A tryptophan on a largely hydrophobic helix is the landmark of this site on the target, a DinB-like domain-containing protein from Granulicella aggregans. A 77-residue minibinder meets that helix and its neighbouring loops with its own first and third helices.

Target sequence: MKDELELLREELELALGGLDSSQTQLRPAATPDKWSIQQIVGHLLRTYAATEKAMEARILKGLPTKAKVTPMQWAAQCLVLGVGYFPSGRIAPEIVCAPLGEEAAPAGILINQLGLALSAMNRKLAAAEALFGSRHRAVNHMALGPLNFAQWSKFHLTHGRHHIKQIVAIRRQHGV

Starting binder: MSEEEIDRTLSEFLDLFRQFAKDNGFSDRQKEELYRVFNALAKEFRRRVKESGGDSEELMYAFISRFLAKLLAIARQ

Structure prediction before any mutation:
Amino acid sequence: MKDELELLREELELALGGLDSSQTQLRPAATPDKWSIQQIVGHLLRTYAATEKAMEARILKGLPTKAKVTPMQWAAQCLVLGVGYFPSGRIAPEIVCAPLGEEAAPAGILINQLGLALSAMNRKLAAAEALFGSRHRAVNHMALGPLNFAQWSKFHLTHGRHHIKQIVAIRRQHGV
Amino acid sequence: MSEEEIDRTLSEFLDLFRQFAKDNGFSDRQKEELYRVFNALAKEFRRRVKESGGDSEELMYAFISRFLAKLLAIARQ
């Protein structure tokens, strides 16, 4: 697995560690209409699945994207990929809403789901990279524009860390 | 890019960079320097666009990259 995705898996494991099934339902104390910890994980799982589908669709087409990076997309790429800063509320269209009505799950289940999803996404990224090459910005990201495969892995690390901060903040607010 | 597109794009960049400053806890001094550097580089960018006869897109990418380098230097103060 790419170094960025393995690091992300480890950081998610640390952020979720020890939570029971009731604690994964906790929400920000000041904004209880926001996502619970489990809903944040569900959003991440959907994000990884969406990346898999984007890779499959591009592989099926057999040609790299013709999309160009716009000036705004370039600024976003520099912040996300170069600085490691995720500007919340500005990279919204591919951020899928969290699932509703999930059965409460403890950290061990969520950590295992994330590990399997990251491994599956990594295999699709590797398959697309084998077809299109490592340096070409072959697959378009709806918010960031065309990325090469190292940049895709870096996006997921930066995006995942943004949500890890949310999980850690919820835990701190509730003393868990 | 038209002048209207340039103005809109620069405004959007400034909003994005102000969000970065807020999220990274910039002091009032750091915010003032951010503004000063942004305005100075934007003025140079507009001058170069006039001189180039409209080669604004490449100049815009260069502007963004140069400003981000300055922004990171400000963040380390």
């Amino acid at each position: 697995m790419k170094d960025e995705l393995e690091l992300l898996r480890e950081e998610l494991e640390l952020a979720l560690g020890g939570l029971d099934s009731s604690q994964t339902q906790l929400r920000p104390a000041a904004t209880p209409d926001k996502w619970s910890i489990q809903q944040i994980v569900g959003h991440l799982l959907r994000t990884y699945a969406a990346t898999e589908k984007a890779m499959e669709a591009r592989i099926l087409k057999g040609l790299p994207t013709k999309a160009k990076v716009t000036p705004m997309q370039w600024a976003a790429q520099c912040l996300v990929l170069g600085v490691g800063y995720f500007p919340s509320g500005r990279i919204a269209p591919e951020i899928v809403c969290a699932p509703l009505g999930e059965e409460a799950a403890p950290a061990g289940i969520l950590i295992n789901q994330l590990g399997l999803a990251l491994s599956a996404m990594n295999r699709k990224l590797a398959a697309a990279e084998a077809l299109f090459g490592s340096r070409h910005r072959a697959v378009n990201h709806m918010a960031l524009g065309p990325l090469n495969f190292a940049q895709w892995s870096k996006f997921h690390l930066t995006h995942g860390r943004h949500h890890i901060k949310q999980i850690v903040a919820i835990r701190r607010q509730h003393g868990v | 890019m038209s002048e209207e597109e340039i103005d809109r794009t620069l405004s959007e960049f400034l909003d994005l960079f102000r969000q970065f400053a807020k999220d990274n806890g910039f002091s009032d001094r750091q915010k003032e320097e951010l503004y000063r550097v942004f305005n100075a580089l934007a003025k140079e960018f507009r001058r170069r666009v006039k001189e180039s006869g409209g080669d604004s897109e490449e100049l815009m990418y260069a502007f963004i990259s140069r400003f981000l380098a300055k922004l990171l230097a400000i963040a380390r103060q």

All structures and outcomes here are computed rather than measured, so real binding may differ. Each variant is made from, and compared with, the best design so far, called the parent sequence.

## Variant 1: F20Q

Binder Phe20, on helix 1, rests against target Leu79, Val83 and Tyr85. How would affinity compare with the swap F20Q?

Result: Predicted affinity is far lower. No reliable bound arrangement emerges, probably because polar glutamine cannot replace a ring on this oily patch.

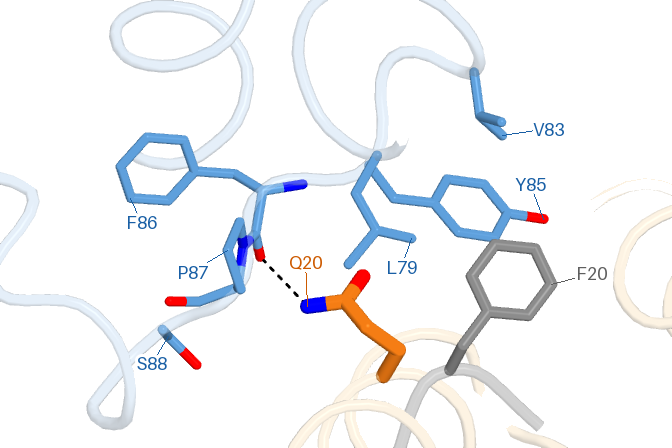
F20Q, with the old side chain gray, the new one orange and target residues, including Leu79, Val83 and Tyr85, blue. Here and below, any dashes link polar atoms that lie close in one sampled model; the description keeps to bonds found in a majority of the models.

## Variant 2: F20M

How does F20M, which offers the same three target residues a flexible hydrophobic chain, alter recognition?

Result: Modelled recognition worsens. Methionine keeps only target Tyr85, suggesting that it covers the patch less well than a ring.

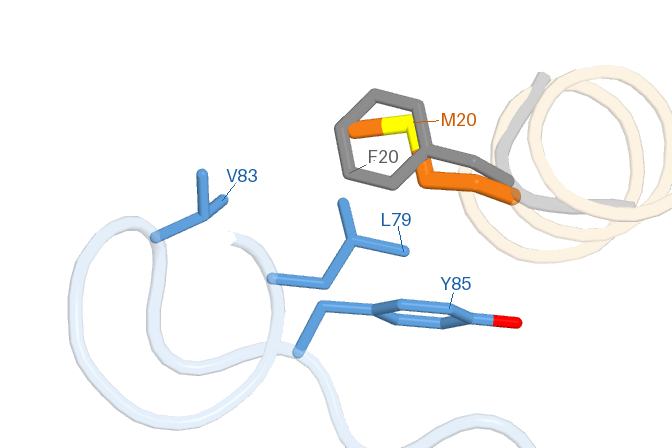
F20M beside target Leu79, Val83 and Tyr85.

## Variant 3: M60F and Y61S

On binder helix 3, Met60 touches target Pro71, while Tyr61 contacts target Thr70, Pro71 and Trp74 and hydrogen-bonds to the Val69 backbone. Do M60F and Y61S together strengthen or weaken binding?

Result: They are predicted to weaken it. Phe60 retains target Pro71, but Ser61 reaches only target Trp74, forming a hydrogen bond. Losing the tyrosine ring may be responsible, though neither swap is tested alone.

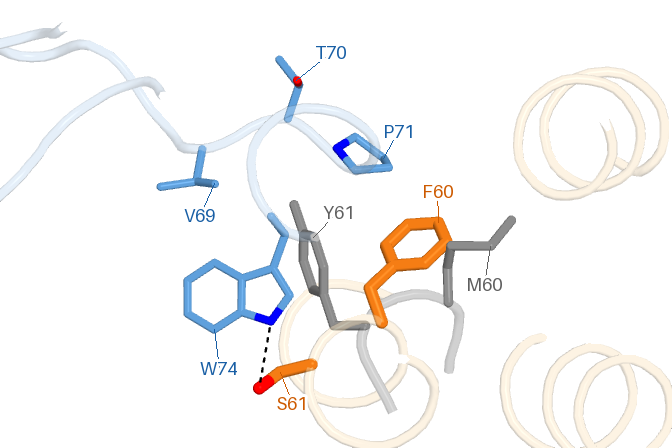
M60F and Y61S with target Val69, Thr70, Pro71 and Trp74.

## Variant 4: L16V and Q19N

On binder helix 1, Leu16 nestles among target Met72, Leu79, Pro87 and Arg90, and Gln19 hydrogen-bonds to target Arg90 and the Ser88 backbone. Is L16V with Q19N favourable?

Result: No, it is predicted to be strongly unfavourable. Val16 keeps only target Arg90, and Asn19 merely grazes target Tyr85. Both seem too short, but the blame cannot be divided.

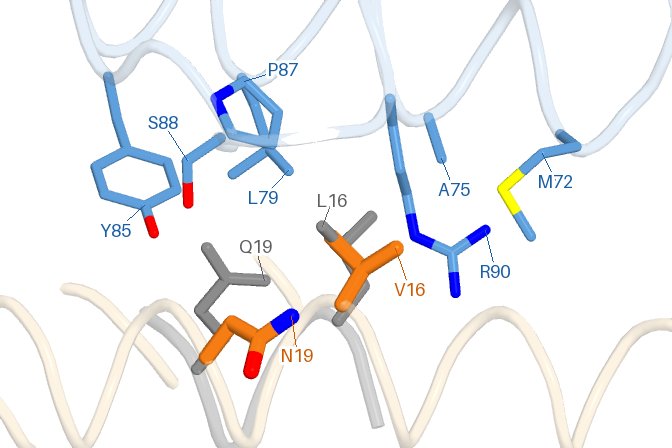
L16V and Q19N among target Met72, Leu79, Tyr85, Pro87, Ser88 and Arg90.

## Variant 5: L16A

L16A trims that same binder leucine, with its broad reach, to a methyl group. Is this an improvement?

Result: No, the prediction is a large step backward. No convincing complex forms, which suggests that the space between the target's helix and loop needs filling.

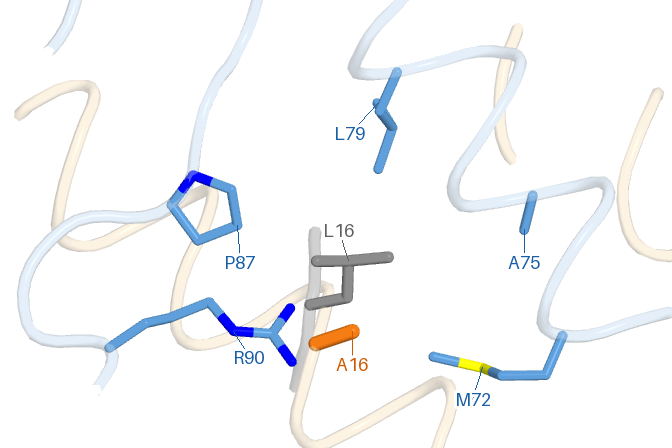
L16A facing target Met72, Leu79, Pro87 and Arg90.

## Variant 6: L16M

Imagine L16M instead, putting an unbranched chain in that space. How would affinity compare?

Result: Computed affinity is roughly unchanged, and the parent sequence stays. Met16 trades target Pro87 and Arg90 for Ala75 and Ala76 while keeping Met72 and Leu79. Nearby hydrogen bonds shift toward target Ser88, and gains plausibly balance losses.

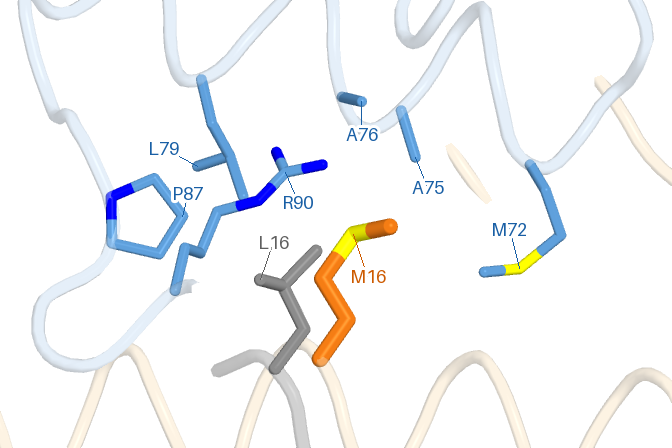
L16M with target Met72, Ala75, Ala76, Leu79, Pro87 and Arg90.

## Variant 7: F20Y

F20Y adds a hydroxyl to the binder ring lying against target Leu79, Val83 and Tyr85. What happens to recognition?

Result: Predicted recognition is about the same, and the swap is not kept. Tyr20 loses target Leu79 but holds Val83 and Tyr85, so preserving the ring appears sufficient.

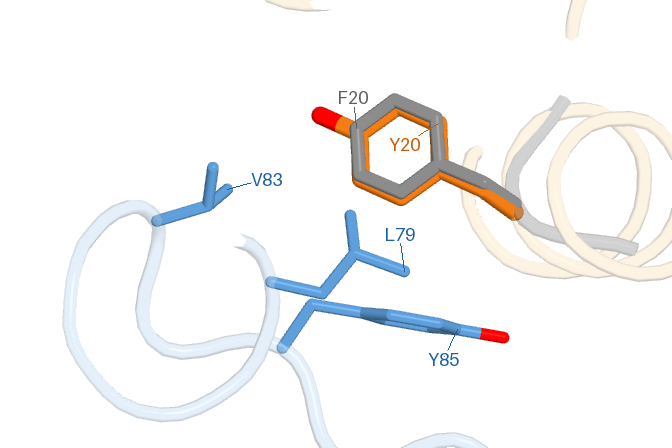
F20Y against target Leu79, Val83 and Tyr85.

## Variant 8: F20L

F20L presents that patch with a branched hydrophobic side chain. Does binding strengthen or weaken?

Result: It is predicted to weaken sharply, with no dependable placement of the binder. Across the swaps at this position, a flat aromatic shape seems to matter more than oiliness alone.

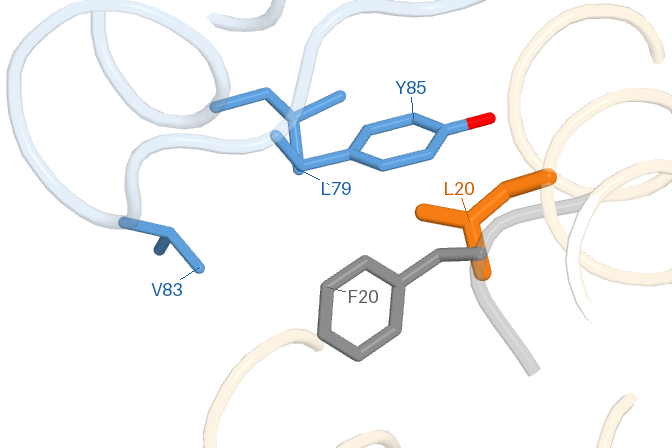
F20L near target Leu79, Val83 and Tyr85.

## Variant 9: L16F

Would a ring be favourable where binder Leu16 meets target Met72, Leu79, Pro87 and Arg90, as in L16F?

Result: No, it is modelled as unfavourable. Phe16 touches target Met72, Ala76 and Leu79 and leaves the loop. Methionine makes a similar shift harmlessly, so the ring's bulk or rigidity may be the problem.

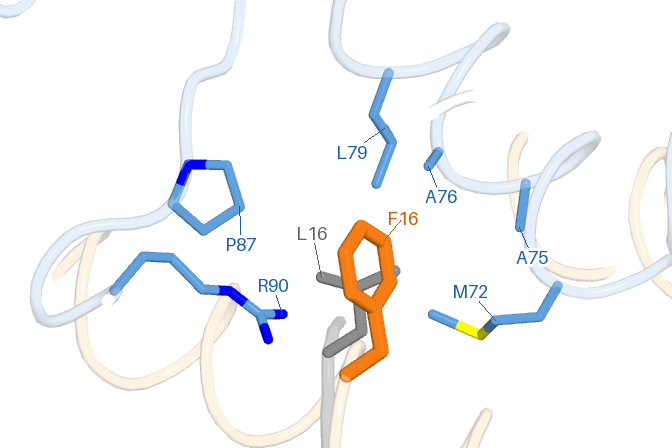
L16F among target Met72, Ala76, Leu79, Pro87 and Arg90.

## Variant 10: E12M and D23Y

On binder helix 1, Glu12 brushes target Met72 and Arg90, while Asp23 leans on target Tyr85 and hydrogen-bonds to it. Does E12M with D23Y improve on the parent sequence?

Result: No, predicted binding falls steeply, leaving no trustworthy complex. Replacing a small hydrogen-bond partner with a bulky ring could explain this, but E12M may contribute.

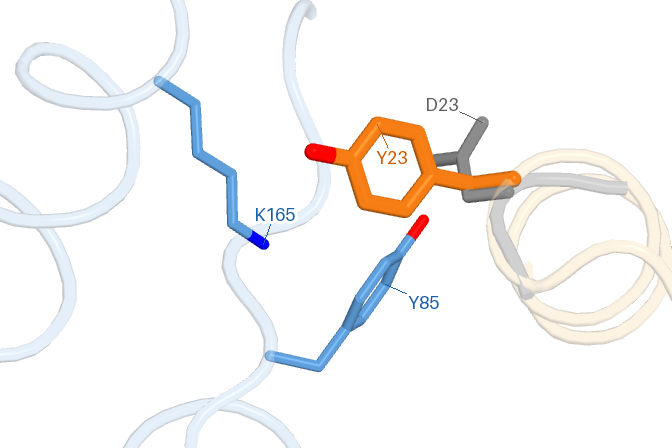
D23Y, with the variant overlaid on the parent sequence's pose, near target Tyr85 and Lys165.

## Variant 11: E12S

Suppose only binder Glu12 changes, through E12S, at the fringe of target Met72 and Arg90. How would affinity compare?

Result: Expected affinity is lower. Ser12 contacts target Met72, but binder Leu16 loses target Pro87 and Arg90, and binder Gln19 loses its bond to Arg90. Glutamate's negative charge may help position that arginine.

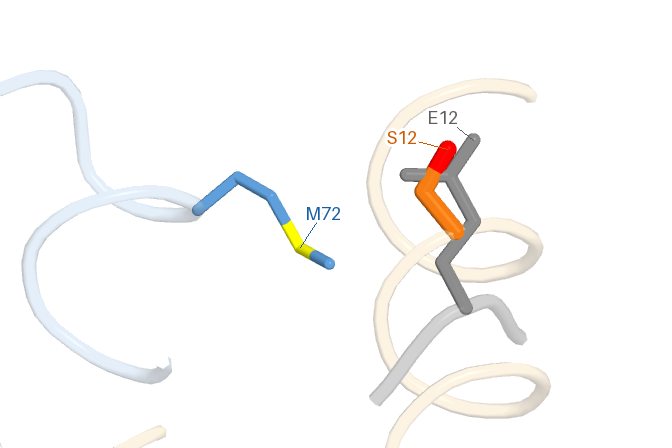
E12S beside target Met72.

## Variant 12: M1L and Q19Y

Met1, at the binder's tip, skims target Pro71, and binder Gln19 bonds to target Ser88 and Arg90. How do M1L and Q19Y alter recognition?

Result: Modelled recognition worsens greatly, and the binder's placement becomes uncertain. Tyrosine probably cannot reproduce glutamine's hydrogen bonds, although its effect is not separated from that of M1L.

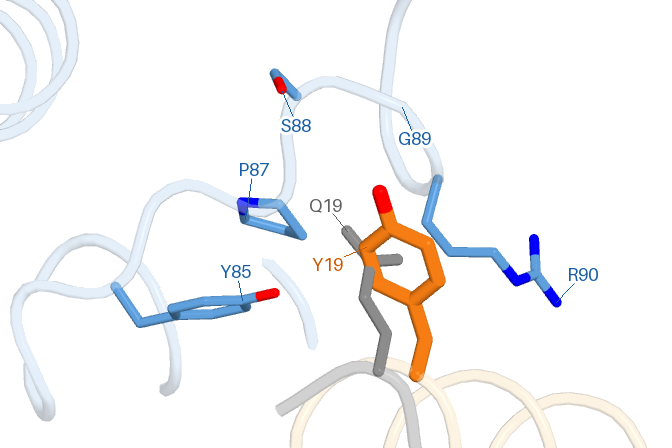
Q19Y by target Tyr85, Pro87, Ser88 and Arg90.

## Variant 13: L72Y

Binder Leu72, on helix 3, sits against target Val83. Does L72Y strengthen or weaken binding?

Result: It is predicted to weaken it. Tyr72 finds no lasting contact, and binder Ser65 loses its hydrogen bond to target Trp74. The larger, more polar side chain likely suits the valine less well.

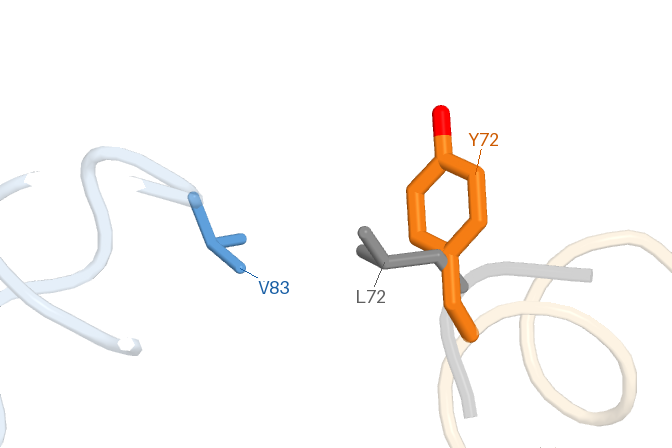
L72Y near target Val83.

## Variant 14: F13M

Binder Phe13, on helix 1, covers target Pro71, Met72 and Ala75. Is F13M a favourable change?

Result: Yes, it is predicted to be favourable, and this variant becomes the parent sequence. Met13 keeps the same partners, binder Leu16 gains target Ala75, and binder Ser65 loses its bond to target Trp74. These contacts do not clearly explain the gain, though a flexible chain may fit more easily.

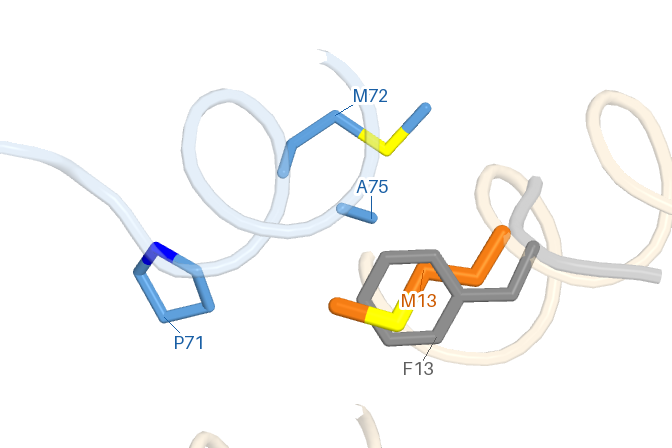
F13M against target Pro71, Met72 and Ala75.

## Variant 15: M13L and Y61F

Binder Met13 now covers target Pro71, Met72 and Ala75, while binder Tyr61 bonds to the target's Val69 backbone and touches Thr70, Pro71 and Trp74. Is M13L with Y61F an improvement?

Result: Yes, predicted binding improves, and both swaps are carried forward. Leu13 touches only target Met72. Phe61 gives up the hydrogen bond but lies against target Val69, Thr70, Pro71 and Trp74, and binder Ser65 regains its bond to Trp74. The hydroxyl seems dispensable, but neither swap can be credited alone.

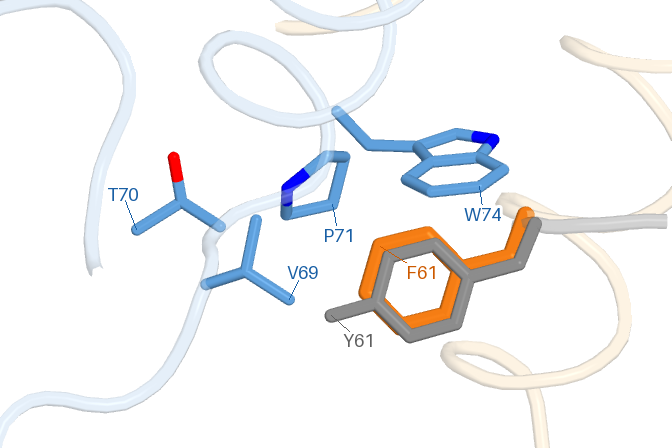
Y61F with target Val69, Thr70, Pro71 and Trp74.

## Variant 16: S65G

Binder Ser65, on helix 3, hydrogen-bonds to target Trp74. How would affinity compare after S65G removes its side chain?

Result: Computed affinity is comparable, and the parent sequence stays. Gly65 makes no persistent contact, implying that this hydrogen bond contributes little.

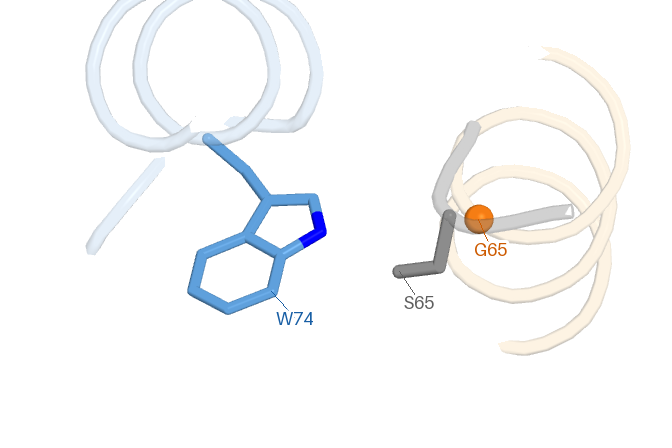
S65G beside target Trp74.

## What the predictions favour

The best design is variant 15, which differs from the start by F13L and Y61F and is predicted to bind far better.

Final binder: MSEEEIDRTLSELLDLFRQFAKDNGFSDRQKEELYRVFNALAKEFRRRVKESGGDSEELMFAFISRFLAKLLAIARQ

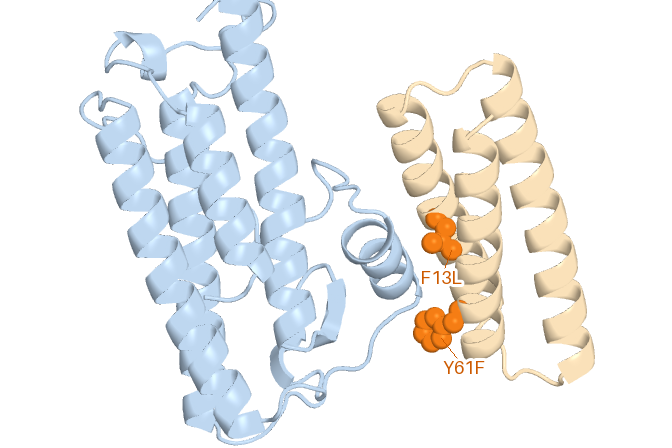
The whole final complex, with the target pale blue, the binder pale orange and side chains that differ from the start as orange spheres.

On binder helix 1, the predictions favour an aromatic ring at position 20, leucine or methionine at 16, and methionine or, alongside Phe61, leucine at 13. They also favour keeping Glu12, Gln19 and Asp23 around the target's Tyr85 to Arg90 loop, though the evidence for the last two comes from paired swaps.

On binder helix 3, they favour a ring at 61 against target Pro71 and Trp74, and leucine at 72 against target Val83. Binder Ile64 and Leu68 add hydrophobic contacts but are untested, while position 65 tolerates glycine.

The binder changes to avoid, by these predictions, are a non-aromatic residue at 20, a small side chain or a bulky ring at 16, serine at 12 and tyrosine at 72.